The target is Immunity protein 7, from bacteria.

Target sequence: MKHSWRITKYWQRTPEGYLGSPTEEWTDFSDVGKRVSIEDYLVVEDAYLDAIRRFCIGIGVESLRIQSLERRDSRGYHEGQSLDLYGIERVVRDVLRNVIWCKLVSDSAEVHFGYDYYMYVVSSVDAEAALAEADPLLNIEPFLSPYLPEMDE

Starting nanobody, numbered sequentially along its chain: QVQLQESGGGLVQAGGSLRLSCTTSGFTFREFANSWFRQAPGEEREFVGEIKGANGKTRYADSVKGRFTISRDNAKNTFYLQMNSLKTEDTAVYYCARNKPPFATDSERLYSPWGQGTQVTVSS

This is the structural model for those sequences.
């Protein structure tokens, strides 16, 4: 796949080019009700979901499959499960809330989740136009996802 | 191919200090979380601690908290375990590993690759 972007809520940069937050800012769902209010969290969560929705619609994604599923509790999800856009949104929300972790994959598009609310979208088709319309709260820029398969060949 | 190698193990007296290093000849550590485990004879591998994210946040097992410190040098593709106030129960083979997913669990299947291990022996 030719195109990869990083999606975060962060605007400060480390010298190495990573986006980060001050050590006092929230970086995990366990911070909700402590370092961040539920109301402020939901604004950010909605922005991430909106970005995924715009990505999928903009490049014509009809479905994604769950890959590498990890969960704390049973949620009825299973490895290889095919999801429509509503299912994708539900899974993304559950990943952002630390209920599960997985990749979402197809032959033409992937969604990956890193640490600290780093999210990555990968596609065969250029999604720049679709992502440019995402909520300006999010910092979206070209970046190779570290969760692509390693070159073990 | 990603490979990990520990170094710095050895024999040390109780109350002493030792610093372990983990280096890679493959991709950099900064895109992943990286962890230390240890295994005493006849026991399962035990989580020691991790370092993760752009800010290098750390988390430790209760048994080592306050005595052990993990740090990272991204330019050298190396991360470290500084062990202070060592006890005889810290005697083990120490392993470094890369965390596969950001979702924290203690399951060994969520770590790949693993180093070959380095022996730490704490004498009374």
């Amino acid at each position: 796949m030719k195109h990869s972007w990083r999606i975060t809520k962060y605007w400060q940069r480390t010298p190495e080019g990573y986006l980060g937050s001050p050590t006092e800012e929230w970086t995990d769902f366990s911070d909700v009700g402590k370092r961040v209010s539920i109301e402020d969290y939901l604004v950010v969560e909605d922005a991430y979901l909106d970005a995924i929705r715009r990505f999928c619609i903009g490049i014509g994604v009809e479905s994604l499959r769950i890959q590498s599923l990890e969960r704390r509790d049973s949620r009825g999800y299973h490895e290889g499960q095919s999801l429509d856009l509503y299912g994708i949104e539900r899974v993304v929300r559950d990943v952002l809330r630390n209920v599960i972790w997985c990749k979402l994959v197809s032959d033409s598009a992937e969604v990956h989740f890193g640490y600290d609310y780093y999210m990555y979208v990968v596609s065969s088709v250029d999604a720049e136009a679709a992502l440019a319309e995402a909520d300006p709260l999010l910092n979206i820029e070209p970046f190779l996802s570290p969760y692509l398969p390693e070159m073990d060949e | 191919q990603v490979q990990l190698q520990e170094s710095g193990g050895g024999l040390v007296q109780a109350g002493g200090s030792l610093r372990l290093s983990c280096t890679t000849s493959g991709f950099t550590f900064r895109e992943f979380a990286n962890s230390w485990f240890r295994q005493a004879p006849g026991e399962e591998r035990e989580f020691v601690g991790e370092i993760k994210g752009a800010n290098g946040k750390t988390r430790y097992a209760d048994s080592v908290k306050g005595r052990f410190t993990i740090s990272r040098d991204n330019a050298k593709n190396t991360f470290y375990l500084q062990m202070n106030s060592l006890k005889t129960e810290d005697t083990a083979v120490y392993y470094c590993a890369r965390n596969k997913p950001p979702f924290a669990t203690d399951s060994e299947r969520l770590y790949s690759p693993w180093g070959q291990g380095t022996q730490v022996t704490v004498s009374s």

All structures and binding changes here are computed predictions, not measurements.

## Variant 1

If the binder changes Arg30 to Lys and Phe103 to Arg, is the complex more or less stable? Less stable, as predicted. Arg30 originally rests against target Tyr18, and Phe103 against a patch including target Ile100 and Trp101. The variant cannot be placed reliably, so the cause is unclear.

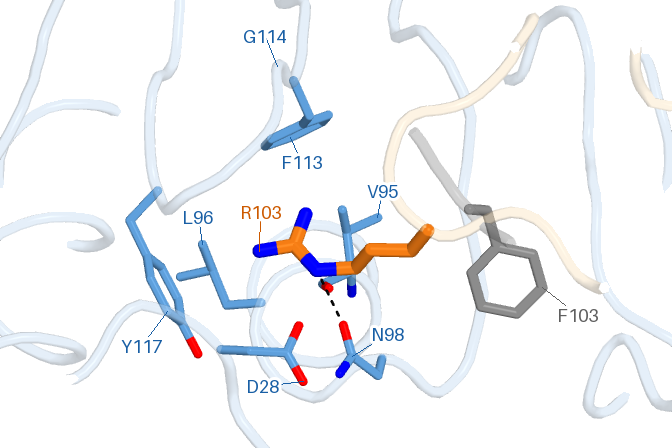
Phe103 to Arg (old side chain gray, new orange), with target Asp28, Asn98 and Phe113 in blue. Throughout, dashed lines are the polar contacts of just the one model drawn; the text goes by what most predictions agree on, which may be fewer bonds.

## Variant 2

Are Glu31 to Met and Pro101 to Trp an upgrade on the starting design? No, they are a large predicted downgrade. The binder's Glu31 touches target Pro146, while its Pro101 meets target Trp101 and Tyr115. A bulky tryptophan might not fit, but no dependable pose confirms this.

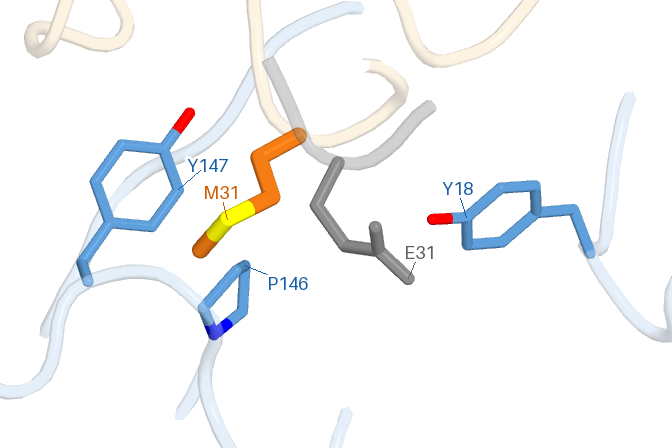
Glu31 to Met, overlaid on the earlier pose, with target Tyr18, Pro146 and Tyr147.

## Variant 3

Do Glu31 to Asp and Asn55 to Ser improve predicted binding? Yes, and this becomes the best design so far. The binder's Asp31 still touches target Pro146. In CDR2, position 55 trades a hydrogen bond to the target's Ser21 backbone for one to its Asp116, which also gains a salt bridge with binder Lys52. Engaging that acid may explain the gain.

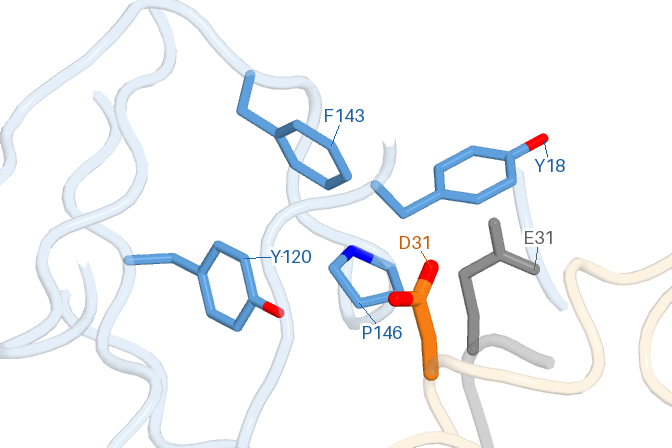
Glu31 to Asp, with target Tyr18, Phe143 and Pro146.

## Variant 4

With Lys57 to Arg and Pro101 to Arg added, is the modelled complex more or less stable? More stable, so both swaps carry forward. Binder Arg57 keeps a hydrogen bond to target Thr27 and adds a salt bridge to target Asp31. In CDR3, Arg101 stays against target Trp101 and pairs with target Glu70. These charge pairs plausibly outweigh the loss of the binder's Lys52 salt bridge.

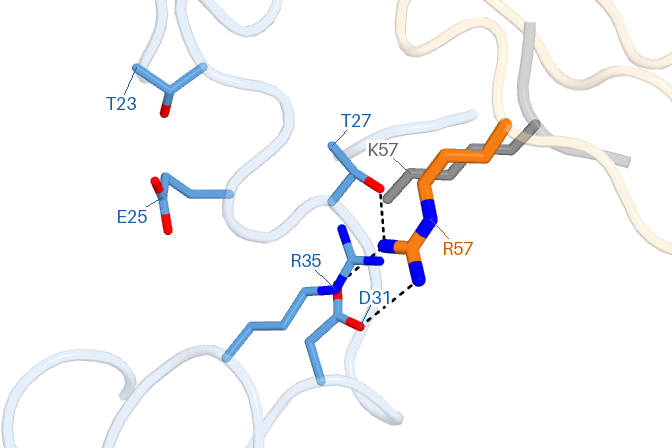
Lys57 to Arg, with target Thr27, Asp31 and Arg35.

## Variant 5

Are Gly53 to Lys and Phe103 to Trp an upgrade on the best design so far? No, they are a predicted downgrade. Binder position 53 only grazes the target either way, and tryptophan touches the same residues as phenylalanine. The contacts do not explain the decline.

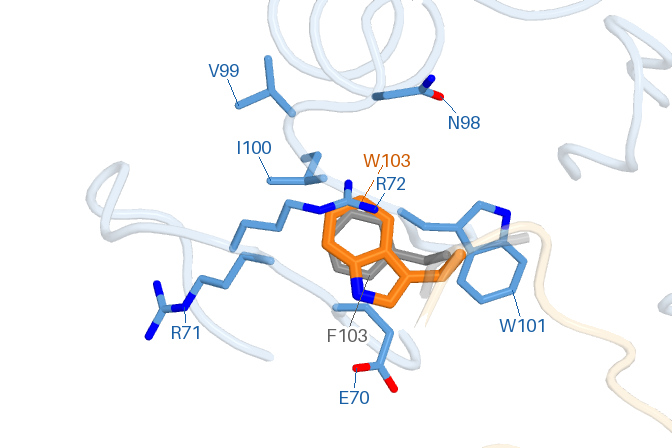
Phe103 to Trp, with target Glu70, Arg72 and Trp101.

## Variant 6

Do Gly53 to Asp and Pro102 to Gln improve binding? No, predicted binding is far worse. The binder's Pro102 nestles against target Trp101, Gly114 and Tyr115, and its Gly53 lies near target Asp116. Lost packing or repulsion between acids could be responsible, though the new pose is uncertain.

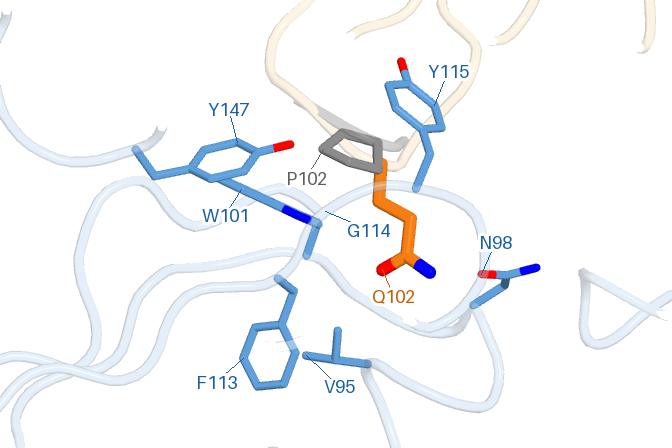
Pro102 to Gln, with target Trp101, Gly114 and Tyr115.

## Variant 7

Would Ala33 to Gln and Asn99 to Phe make the complex more or less stable? Much less stable, the model predicts. Both original residues meet target Tyr115, alanine by packing and asparagine by hydrogen bonds. Larger side chains may crowd that ring, but there is no trustworthy pose to check.

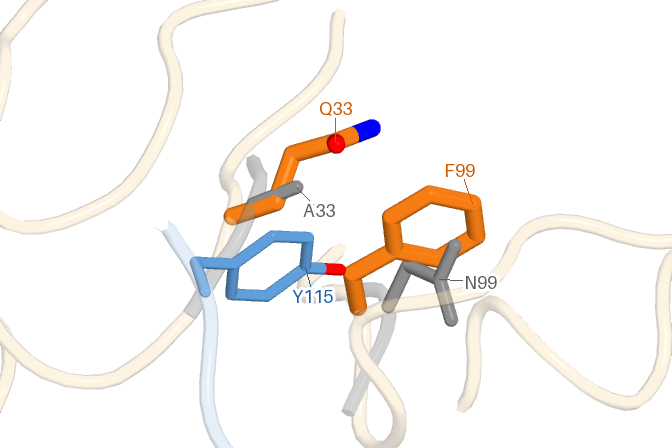
Ala33 to Gln and Asn99 to Phe, with target Tyr115.

## Variant 8

Are Ser55 to Tyr and Pro102 to Thr an upgrade? No, computed binding drops steeply. Tyrosine gives up serine's hydrogen bonds to target Asp116 for one to the target's Ser21 backbone. Threonine leaves proline's aromatic neighbours for target Glu70, and binder Asn99 loses its bonds to target Tyr115. The new contacts seem poor substitutes.

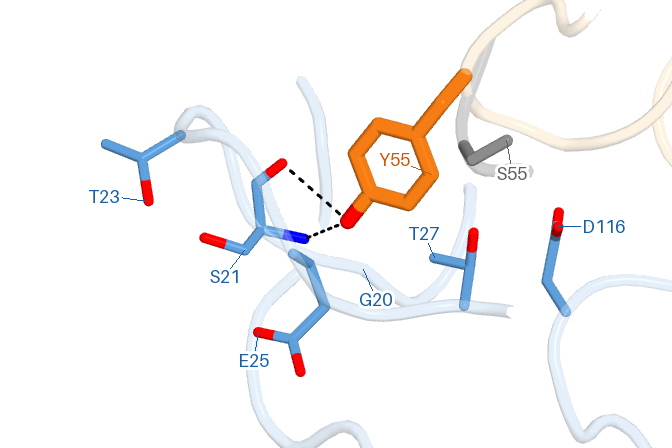
Ser55 to Tyr, with target Ser21, Thr27 and Asp116.

## Variant 9

Do Asn99 to Leu and Phe103 to Gly improve binding? No, the prediction is roughly neutral, and neither is kept. Leucine loses the hydrogen bonds to target Tyr115, and glycine sheds the ring's broad packing. Binder Arg101 gains a hydrogen bond to target Ser68, which may compensate, or the lost contacts may matter less than they appear to.

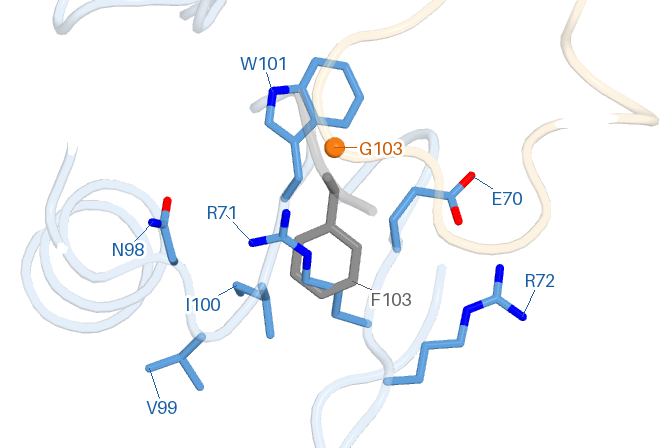
Phe103 to Gly, with target Glu70, Arg71 and Trp101.

## Variant 10

If Lys52 to Arg and Lys100 to Arg go in, is the complex more or less stable? More stable in the model, making this the best design so far. Both lysines merely brush the target. Arg52 forms salt bridges with the target's Asp28 and Asp116, bonds to its Thr27 backbone and lies against its Tyr115. Arg100 hydrogen-bonds to target Pro146 and Tyr147. Charge is unchanged, so arginine's broader array of hydrogen-bond donors probably helps.

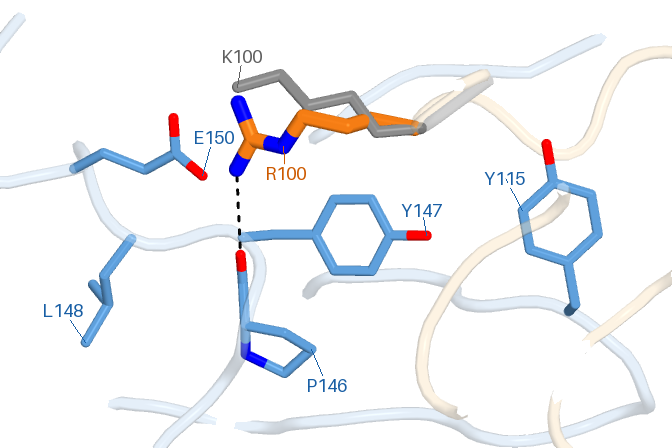
Lys100 to Arg, with target Pro146, Tyr147 and Glu150.

## Variant 11

Are Pro102 to Met and Leu110 to Lys an upgrade on that design? No, they are a large predicted downgrade. Lysine keeps leucine's contact with target Glu70, but methionine loses proline's with target Gly114, and binder Arg52 lets go of target Thr27 and Asp116. Proline's rigidity may help seat the wider interface.

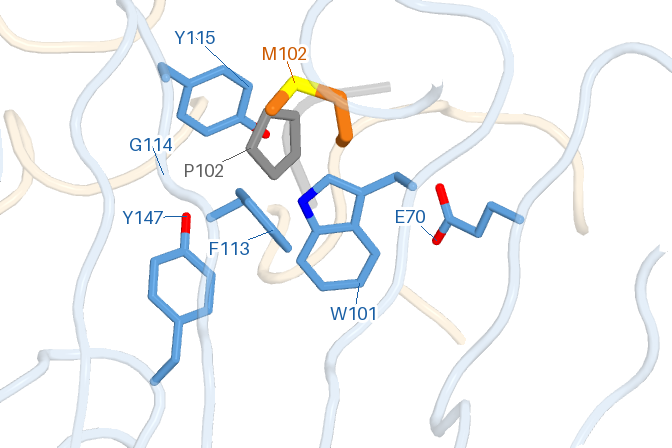
Pro102 to Met, with target Trp101, Gly114 and Tyr115.

## Variant 12

Do Phe32 to Ile and Arg57 to His improve binding? No, it is expected to be much weaker. In CDR1, isoleucine loses phenylalanine's packing against target Pro146 and Tyr147. Histidine, shorter than arginine and mostly neutral, keeps the bond to target Thr27 but misses target Ser30 and Asp31. Either loss could matter.

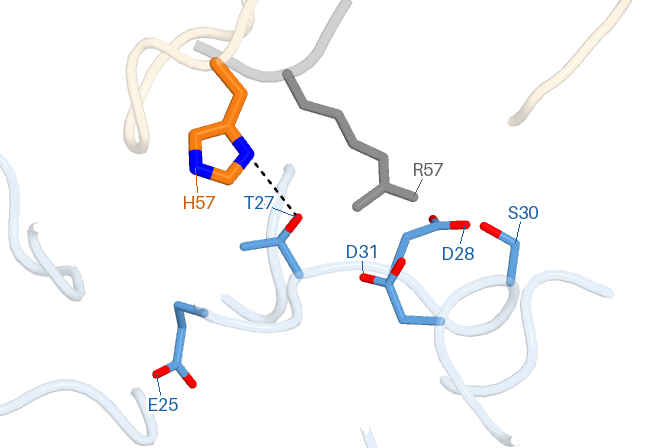
Arg57 to His, with target Thr27, Ser30 and Asp31.

## Variant 13

Would Arg30 to Lys and Asn99 to Arg leave the complex more or less stable? Far less stable, by prediction. Lysine still touches target Tyr18 but drops the bond to the target's Leu19 backbone. Position 99 loses its backbone bond to target Tyr115, and neighbouring binder Arg98 loses its salt bridge to target Glu150, suggesting a disturbed CDR3.

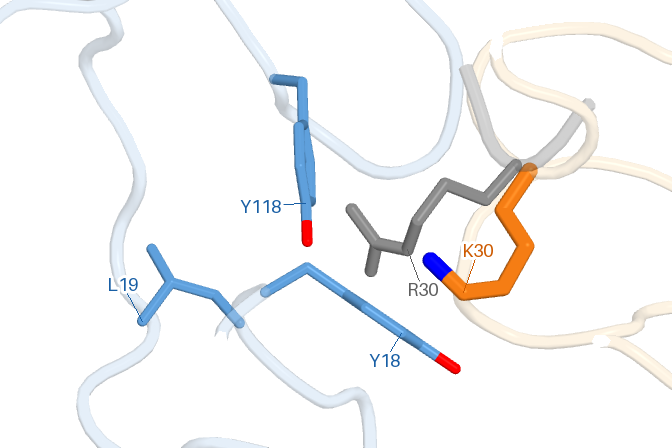
Arg30 to Lys, with target Tyr18, Leu19 and Tyr118.

## Variant 14

Are Arg52 to Leu and Pro102 to Gln an upgrade? No, modelled binding falls sharply. Leucine cannot form arginine's salt bridges to target Asp28 and Asp116, and glutamine replaces the compact ring beside target Trp101. With no reliable pose, neither swap can be singled out.

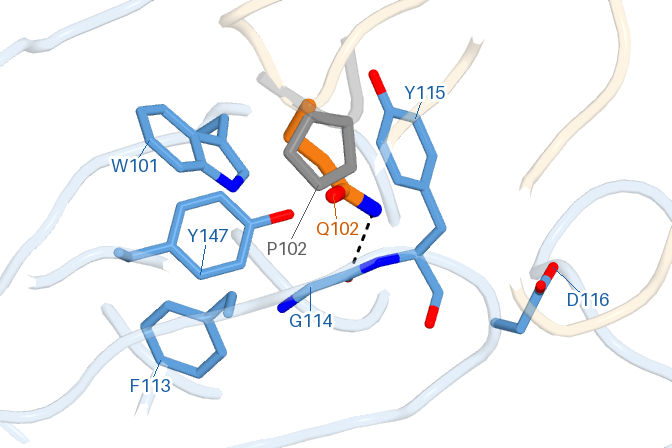
Pro102 to Gln, with target Trp101, Tyr115 and Asp116.

## Variant 15

Do Arg57 to Lys and Arg100 to Pro improve binding? No, they make predicted binding far worse. Lysine retains the salt bridge to target Asp31 but not the bond to target Ser30. Proline keeps the backbone bond to target Tyr147 but loses the bond to target Pro146. Binder Arg30 and Arg52 also lose hydrogen bonds, so the effect may spread across loops.

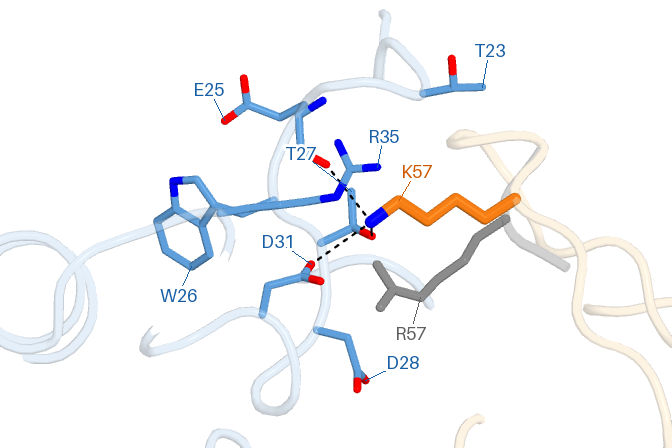
Arg57 to Lys, with target Thr27, Asp31 and Arg35.

## Variant 16

With Arg52 to Asn and Pro102 to Leu, is the computed complex more or less stable? Much less stable. Asparagine lacks arginine's reach and charge for target Asp28 and Asp116, while leucine may fit against target Trp101 and Tyr115 less snugly than proline. The pose is too uncertain to tell.

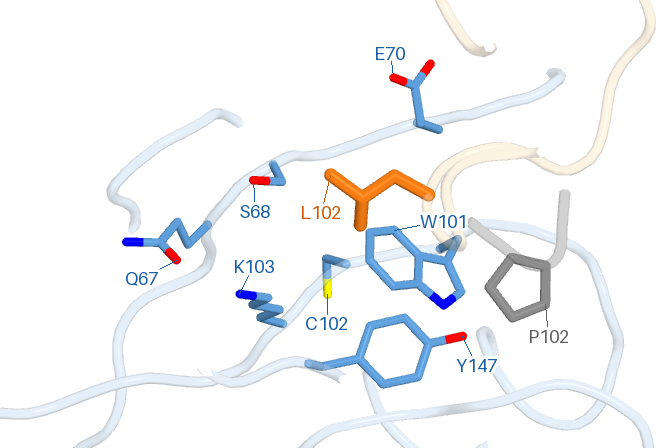
Pro102 to Leu, overlaid on the earlier pose, with target Ser68, Glu70 and Trp101.

## Variant 17

Are Ala54 to Val and Arg109 to Leu an upgrade? No, the model predicts a downgrade. Valine touches target Tyr118 as alanine does, but leucine forfeits the salt bridge to target Glu70 and finds no lasting contact. That loss is the likelier cause, though it is not tested alone.

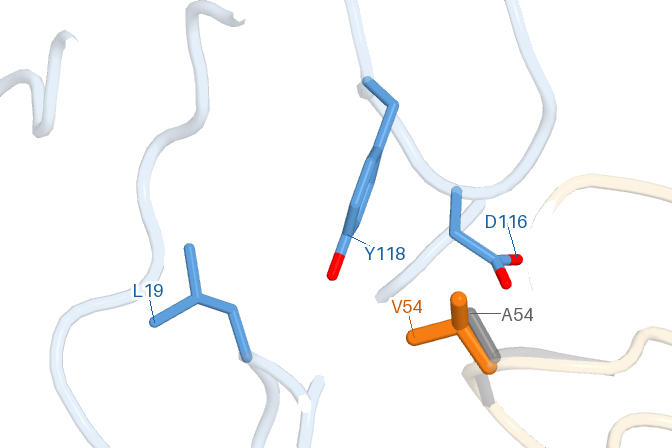
Ala54 to Val, with target Leu19, Asp116 and Tyr118.

## What does this target want from a binder?

Variant 10 is the overall best, with far better predicted binding than the start. It carries Glu31 to Asp, Lys52 to Arg, Asn55 to Ser, Lys57 to Arg, Lys100 to Arg and Pro101 to Arg.

Final sequence: QVQLQESGGGLVQAGGSLRLSCTTSGFTFRDFANSWFRQAPGEEREFVGEIRGASGRTRYADSVKGRFTISRDNAKNTFYLQMNSLKTEDTAVYYCARNRRPFATDSERLYSPWGQGTQVTVSS

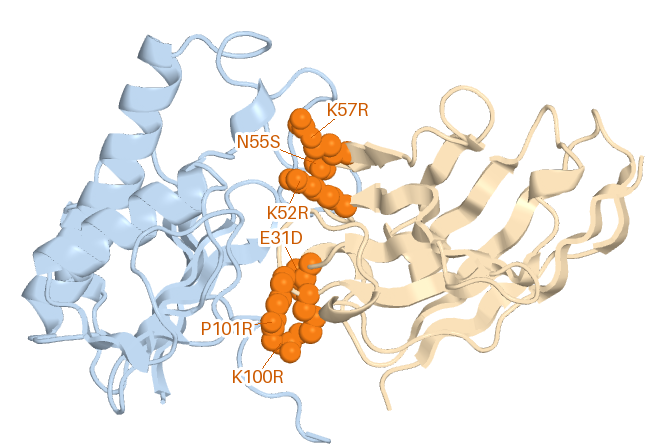
The final complex, with the target pale blue, the binder pale orange and the changed side chains as orange spheres.

The predictions favor arginines facing the target's acids: binder position 52 at Asp28 and Asp116, 57 at Asp31, and 101 and 109 at Glu70. They also favor a small, polar Ser55 beside target Asp116, and Arg100 and aromatic Phe32 along target Pro146 and Tyr147. Compact Ala33 and Pro102 appear to suit the surface around target Tyr115, whereas binder Phe103 seems less essential than its packing suggests.

Because swaps come in pairs, individual roles remain inferences. The clearest warning is against replacing binder Pro102, since every variant that does so is predicted to bind far worse. The predictions also discourage removing the arginines' charge pairs or putting bulky side chains at binder positions 33 and 99.